The target is a transposase from Salinispora.

Target sequence: MATHARPRLGLSTVQLCNRMILSARRIITEHWPRVDRCPICGSGWPCPPTETAYDYLATVGQGNWVPPQRAGSRR

Starting nanobody, numbered sequentially along the chain: DVQLVESGGGVVQPGGSLRLSCVASGYTLSSYSMGWYRQAPGKEREKVAHIFTAGGTTYADSAKGRFTISRDESKNTVYLQMNSLRPEDTAAYYCRALISSTREDYWGQGTLVTVSS

Predicted complex (target, then binder):
């Protein structure tokens, strides 16, 4: 999807916000460390994309969100 | 260069409370996030809480509802309020600072918390 081509179908402010929340949560989940490093960035937690995602979530009152943890996964 | 000094550890009974403090010196601009980690004997170090630059907070499942991380930017100090303490909270607690612009990672020397009856 081209960054210069924006919503042309009239997404509401709420719909855009929900999409950004889901995107931030996806970033946090995908960048969650395995052992001690982000599997995408190679950085220690929190990596720069994780920091940006949490800063966004704080603006919408969701800065406390964390990915679900399961048996067999770490941190 | 940043130095972190923890304080507030001690011995308390189950159900008690402690407030840990972590003072950062080195006087960098407020572009860092801070966290608390703990390590019990024979276990791996684990994250307890983290506070991001914009004020978002995250907690380990074991800490949620009982622990609160907060920051006083004017004093370069981060706190961990620990309530309803349990014996399994017994550990050395370490403060961590991550400088966003340089990715430099700093750790304190730790403060010991013992919860026993």
């Amino acid at each position: 999807m081209a960054t210069h081509a924006r919503p042309r179908l009239g997404l509401s402010t709420v719909q855009l916000c929900n999409r950004m929340i889901l995107s931030a949560r996806r970033i946090i989940t995908e960048h969650w460390p395995r052992v001690d490093r982000c599997p995408i960035c190679g950085s220690g937690w929190p990596c720069p994309p994780t920091e940006t995602a949490y800063d966004y979530l704080a603006t919408v009152g969701q800065g406390n969100w964390v990915p679900p943890q399961r048996a067999g996964s770490r941190r | 260069d940043v130095q972190l000094v923890e304080s507030g550890g001690g011995v308390v009974q189950p159900g008690g409370s402690l407030r840990l403090s972590c003072v950062a010196s080195g006087y960098t601009l407020s572009s860092y996030s801070m966290g608390w980690y703990r390590q019990a004997p024979g276990k791996e170090r684990e994250k307890v809480a983290h506070i991001f630059t914009a004020g978002g907070t995250t907690y380990a499942d074991s800490a949620k509802g009982r622990f609160t991380i907060s920051r006083d930017e004017s004093k370069n100090t981060v706190y961990l309020q620990m309530n309803s303490l349990r014996p399994e909270d017994t550990a050395a607690y370490y403060c961590r600072a991550l400088i966003s612009s340089t990715r430099e990672d700093y750790w304190g020397q730790g403060t010991l918390v013992t919860v026993s009856s």

The structures and binding effects described here, however plausible, are computed predictions rather than measurements.

## Trial 1: T53R

Introduced into the starting nanobody, T53R produces a large gain in predicted binding. Thr53, in CDR2, only grazes the target's Asp55, whereas Arg53 forms a salt bridge and a backbone hydrogen bond with it. The long, positive side chain probably suits this carboxylate in both reach and charge. The binder's Ser33 also gains a hydrogen bond to target Glu51. This variant becomes the parent sequence, on which further swaps are made and judged.

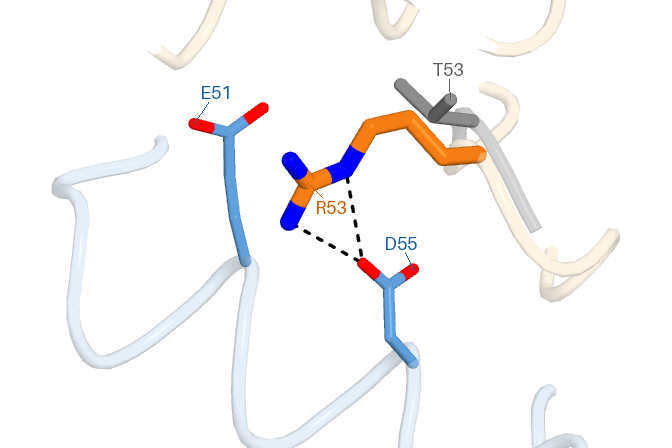
T53R near target Glu51 and Asp55, with the old side chain gray, the new one orange and target residues blue. Only one of the repeated predictions is pictured each time, with dashes for its possible hydrogen bonds; a bond that most other predictions lack is treated as absent in the text.

## Trial 2: R53S and A54G

The R53S, A54G mutant is classed as strongly affinity-reducing in the prediction. Ser53 hydrogen-bonds to target Asp55 but cannot form the salt bridge. Gly54 keeps a backbone hydrogen bond to that aspartate while losing the alanine's packing against it. Either loss could matter, and the parent sequence stays.

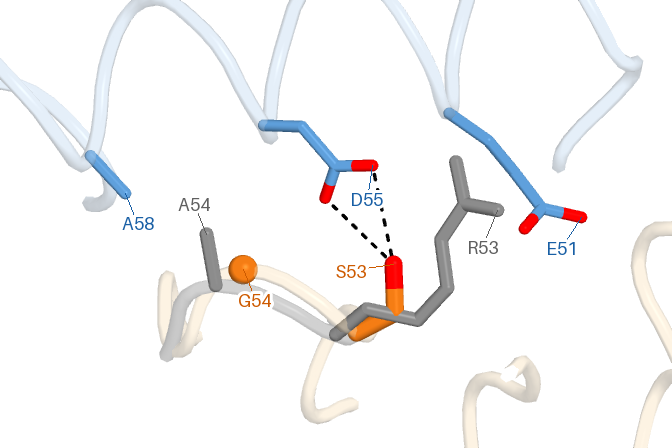
R53S and A54G beside target Glu51, Asp55 and Ala58.

## Trial 3: G56Q

The G56Q variant's predicted affinity decreases sharply. Gly56, in CDR2, lightly brushes target Ala58, Gly63 and Asn64, and with glutamine there the nanobody cannot be placed reliably. The site may lack room for a side chain, or the loop may need a backbone shape that glycine adopts easily.

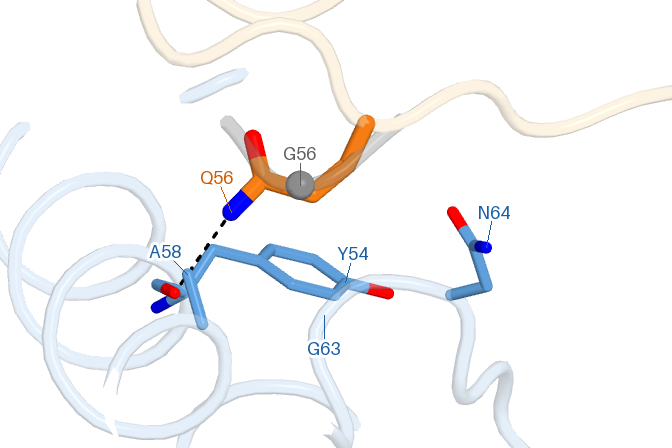
G56Q near target Ala58, Gly63 and Asn64.

## Trial 4: S33Y and L98I

With S33Y and L98I, modelled binding drops. In CDR1, Tyr33 trades serine's hydrogen bond to target Glu51 for packing against Pro46 and Glu51. In CDR3, Ile98 meets target Gly44, whereas leucine lies against Pro46.

The nanobody shifts, gaining contacts with target Val35 and Asp36, but its Phe52 parts from Glu51 and its Ala54 from Asp55. Tyrosine's bulk or isoleucine's branching may force this less favorable fit. Neither swap is kept.

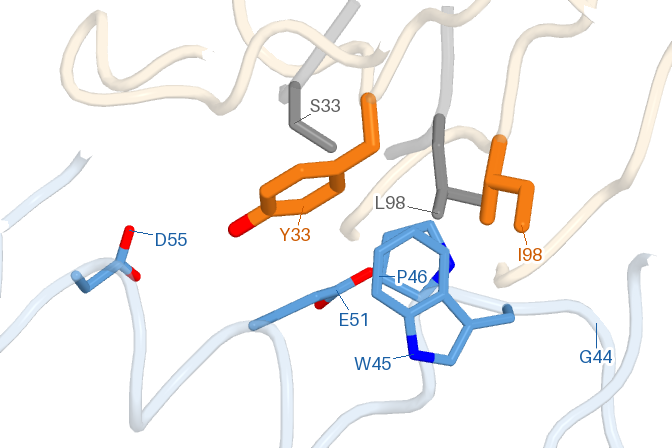
S33Y and L98I near target Gly44, Pro46 and Glu51.

## Trial 5: T57I and T58N

Introduced into the parent sequence, the CDR2 swaps T57I and T58N produce a large loss in predicted binding. Ile57 preserves backbone hydrogen bonds to target Gly63 and Asn64 but lacks the hydroxyl that also bonds to Asn64. Asn58 gives up packing against target Tyr54 and Val66, instead touching Trp45 and hydrogen-bonding to Tyr54. A more polar residue may be ill suited to this largely hydrophobic patch.

Contacts also change in CDR3, where Ser100 gains interactions with target Pro48 and Glu51 while Arg103 loses its own with Pro46, Pro48 and Glu51.

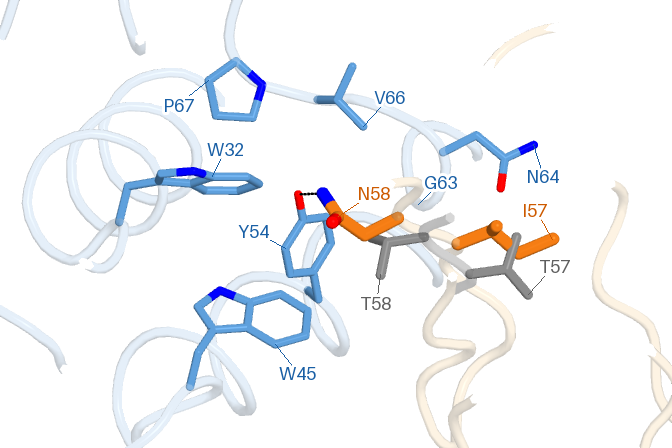
T57I and T58N among target Trp45, Tyr54, Asn64 and Val66.

## Trial 6: S33R, S100T and R103S

The prediction classes the S33R, S100T, R103S mutant as strongly affinity-reducing. In the parent sequence, all three positions engage target Glu51, the serines through hydrogen bonds and Arg103 through a salt bridge. Arg103 also contacts target Pro46 and Pro48. The variant has no dependable bound structure, so crowding by arginine at position 33 is only one possible cause.

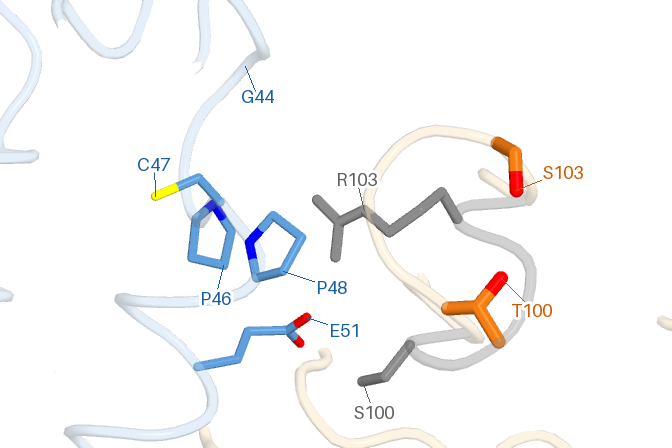
S100T and R103S laid onto the parent's pose, near target Pro46, Pro48 and Glu51.

## Trial 7: S33K, F52A and R103I

The S33K, F52A, R103I variant's computed affinity decreases greatly. The swaps remove Ser33's hydrogen bond and Arg103's salt bridge to target Glu51, along with the CDR2 ring of Phe52, which rests against target Trp45, Pro46, Glu51 and Tyr54. No convincing complex emerges. Alanine would probably leave a cavity, though its effect cannot be separated from the others.

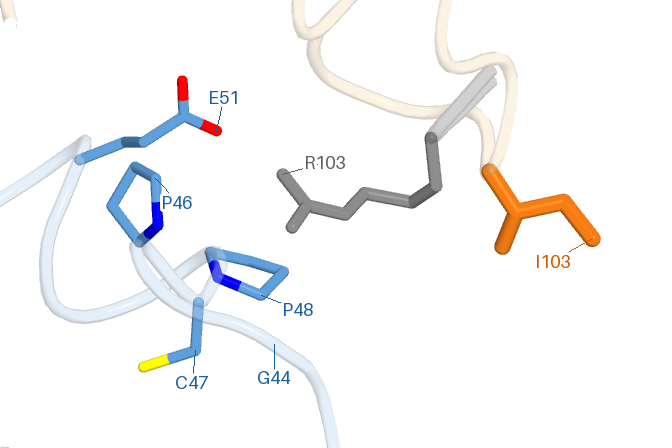
R103I superimposed on the parent's pose, beside target Pro46, Pro48 and Glu51.

## Trial 8: F52V, A54W and T58L

When F52V, A54W and T58L are tried, modelled binding drops steeply. Valine offers less surface than Phe52 to the patch around target Trp45, tryptophan adds considerable bulk beside target Asp55, and leucine replaces the threonine against target Tyr54 and Val66. A gap alongside a clash is plausible, but the binding orientation is too uncertain to show it.

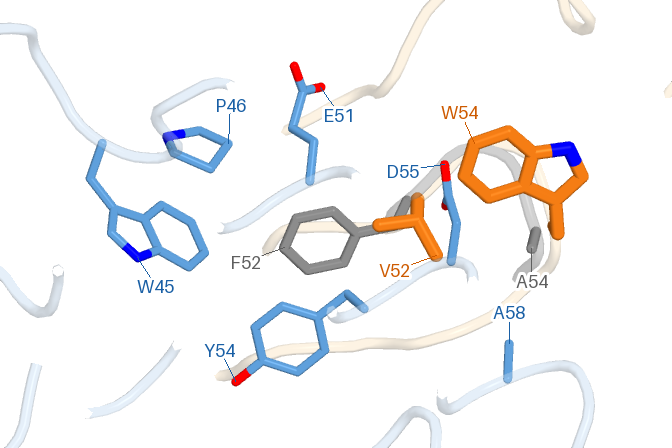
F52V and A54W laid onto the parent's pose, with target Trp45, Tyr54 and Asp55.

## Trial 9: F52V and R96F

Placed in the parent sequence, F52V and R96F produce a large loss in expected binding. Phe52's ring is again removed, this time with the CDR3 arginine that hydrogen-bonds to the backbone of target Trp45. A phenylalanine side chain cannot supply that bond. Either change could explain why no reliable binding mode is found.

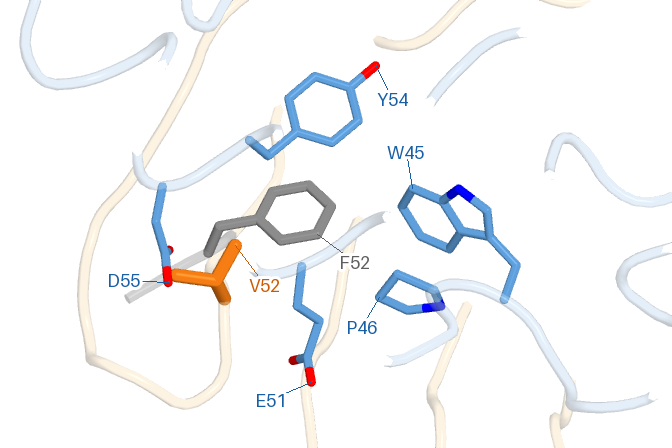
F52V among target Trp45, Pro46, Glu51 and Tyr54.

## Trial 10: A54L and I99D

The A54L, I99D mutant is predicted to be affinity-enhancing. Like alanine, Leu54 packs against target Asp55 and makes a backbone hydrogen bond to it. Position 99, in CDR3, has no persistent target contact before or after. Leucine may bury more surface, but the contacts themselves do not explain the gain. Both swaps enter the parent sequence.

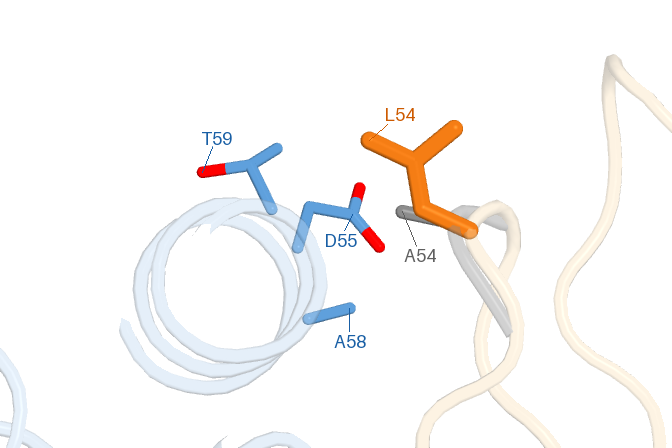
A54L beside target Asp55, Ala58 and Thr59.

## Trial 11: H50E, T57H and Y59E

Predicted affinity decreases for the H50E, T57H, Y59E variant. Within CDR2, Glu50 retains histidine's packing against target Trp45 and Pro46 and adds a hydrogen bond to Trp45. His57 keeps the main-chain bond to target Gly63, and binder position 59 still makes no lasting contact.

The contacts give no clear reason for the loss, although stripping water from Glu50 could cost more than its new bond repays. The parent sequence is retained.

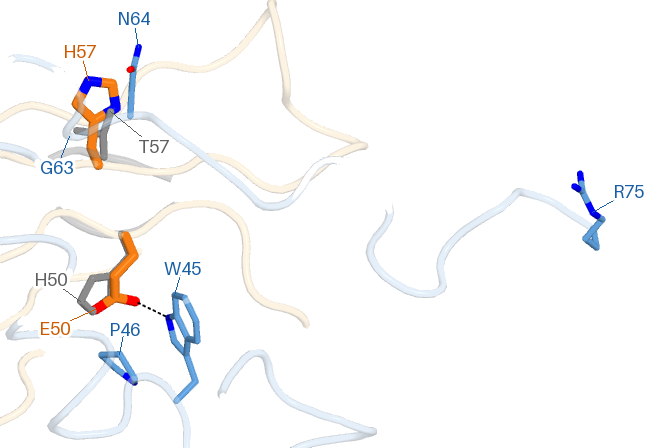
H50E and T57H with target Trp45, Pro46, Gly63 and Asn64.

## Trial 12: H50W, F52D and L54N

With H50W, F52D and L54N, computed binding drops sharply. Tryptophan enlarges a residue already touching target Trp45 and Pro46, aspartate puts a negative charge near target Glu51, and asparagine replaces the leucine against Asp55. Crowding, repulsion and lost aromatic packing could all contribute, but there is no trustworthy structure to distinguish them.

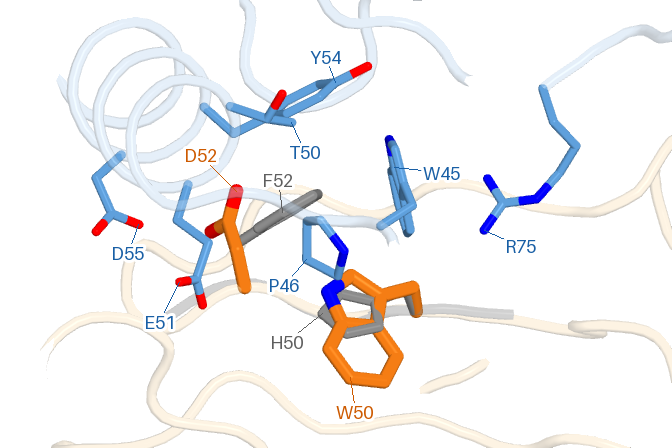
H50W and F52D overlaid on the parent's pose, near target Trp45, Pro46 and Glu51.

## Trial 13: R53N, Y59F and R103K

Introduced together, R53N, Y59F and R103K produce a large loss in predicted binding. Asn53 scarcely reaches target Asp55, losing the salt bridge, packing and backbone hydrogen bond. Lys103 remains positive but only skims target Pro48, without arginine's bonds to Pro46 and Glu51. Phe59, like the tyrosine, has no stable target partner. In light of trial 1, losing Arg53 is a likely contributor.

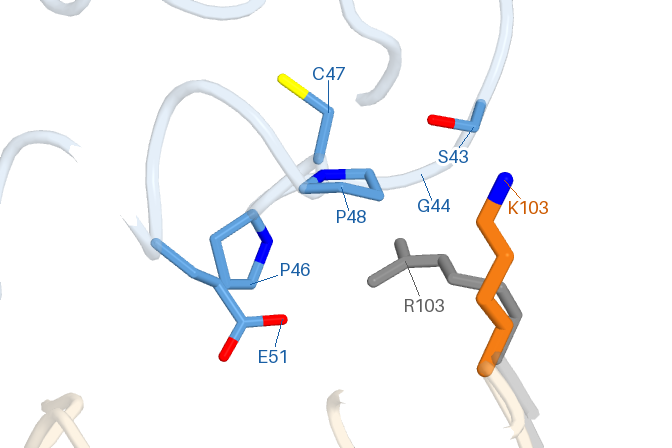
R103K near target Pro46, Pro48 and Glu51.

## Trial 14: T28S, T58V and R103E

The T28S, T58V, R103E mutant is computed to be affinity-enhancing. Val58 replaces threonine's hydroxyl with a methyl group, keeping the packing against target Tyr54 and Val66 and extending it to Trp45. Position 28, in CDR1, makes no regular target contact either way.

Glu103 gives up all of arginine's contacts, while the binder's Ser100 settles against target Cys47 and Pro48, and its Asp99 comes near the like-charged Glu51. Better packing may outweigh the electrostatic costs, though no single swap can be credited. All three join the parent sequence.

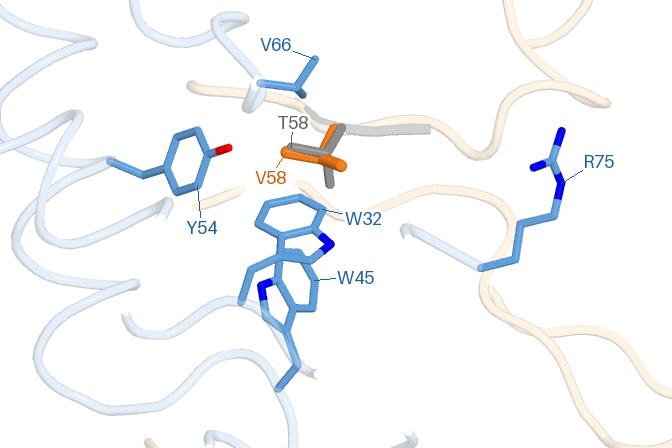
T58V among target Trp45, Tyr54 and Val66.

## Trial 15: F52G, L54M and T57E

The F52G, L54M, T57E variant's expected affinity decreases greatly. Glycine removes Phe52's side chain entirely, methionine replaces the leucine against target Asp55, and glutamate lacks the threonine hydroxyl that bonds to target Asn64. The complex cannot be modelled with confidence, as in the other trials that replace Phe52.

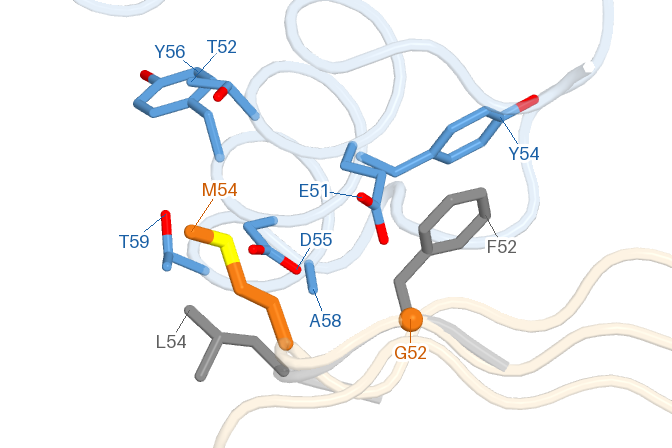
F52G and L54M laid onto the parent's pose, beside target Glu51, Tyr54 and Asp55.

## Trial 16: H50R, F52T and G56L

When H50R, F52T and G56L are tried, modelled binding falls far below that of the parent sequence. Both rings that rest on target Trp45 and Pro46 are lost, and leucine occupies the glycine position near target Gly63 and Asn64. The nanobody's placement is again uncertain. Trial 3 suggests that replacing Gly56 could be harmful even alone.

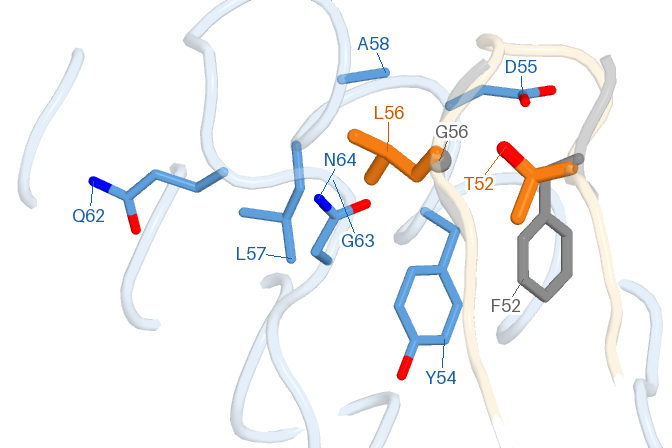
F52T and G56L superimposed on the parent's pose, near target Tyr54, Ala58, Gly63 and Asn64.

## What the target favors

The best design is the one from trial 14: DVQLVESGGGVVQPGGSLRLSCVASGYSLSSYSMGWYRQAPGKEREKVAHIFRLGGTVYADSAKGRFTISRDESKNTVYLQMNSLRPEDTAAYYCRALDSSTEEDYWGQGTLVTVSS

It carries T28S, T53R, A54L, T58V, I99D and R103E. Its predicted binding is far better than the starting nanobody's, and its interface is modelled with confidence.

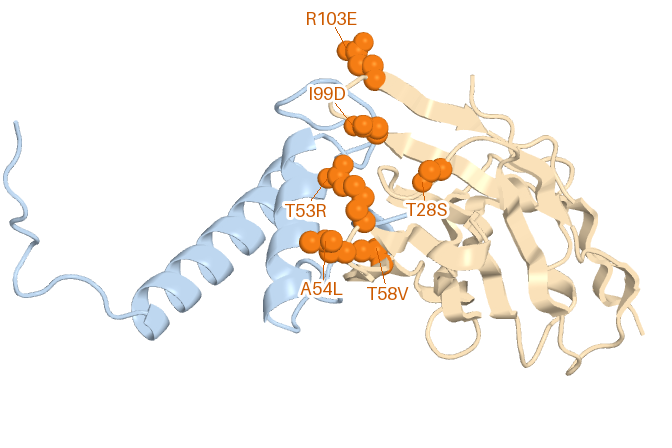
The whole final complex, with the target pale blue, the binder pale orange and side chains that differ from the start as orange spheres.

The predictions favor an interface carried by CDR2. The clearest preference is for arginine at binder position 53, paired with target Asp55. The target's surface of Trp45, Pro46, Tyr54 and Val66 appears to suit rings and compact nonpolar groups, supplied by the binder's His50, Phe52 and Val58. Leucine fits at position 54, while Thr57 offers backbone bonds to target Gly63 and Asn64 and a hydroxyl for the latter.

Around this core, the binder's small, polar Ser33 and Ser100 hydrogen-bond to target Glu51, its Arg96 bonds to the Trp45 backbone, and its Leu98 rests on Pro46. From the framework, Lys47 lies against target Trp45 and Asp61 pairs with target Arg74. A salt bridge from position 103 is dispensable, at least alongside T28S and T58V.

The predictions argue against adding bulk at Gly56 or shortening Arg53 to a neutral residue. They also disfavor removing the ring of Phe52, enlarging Ser33, or putting charged or strongly polar groups at positions 50 and 58, although these cautions rest on swaps made only in combination.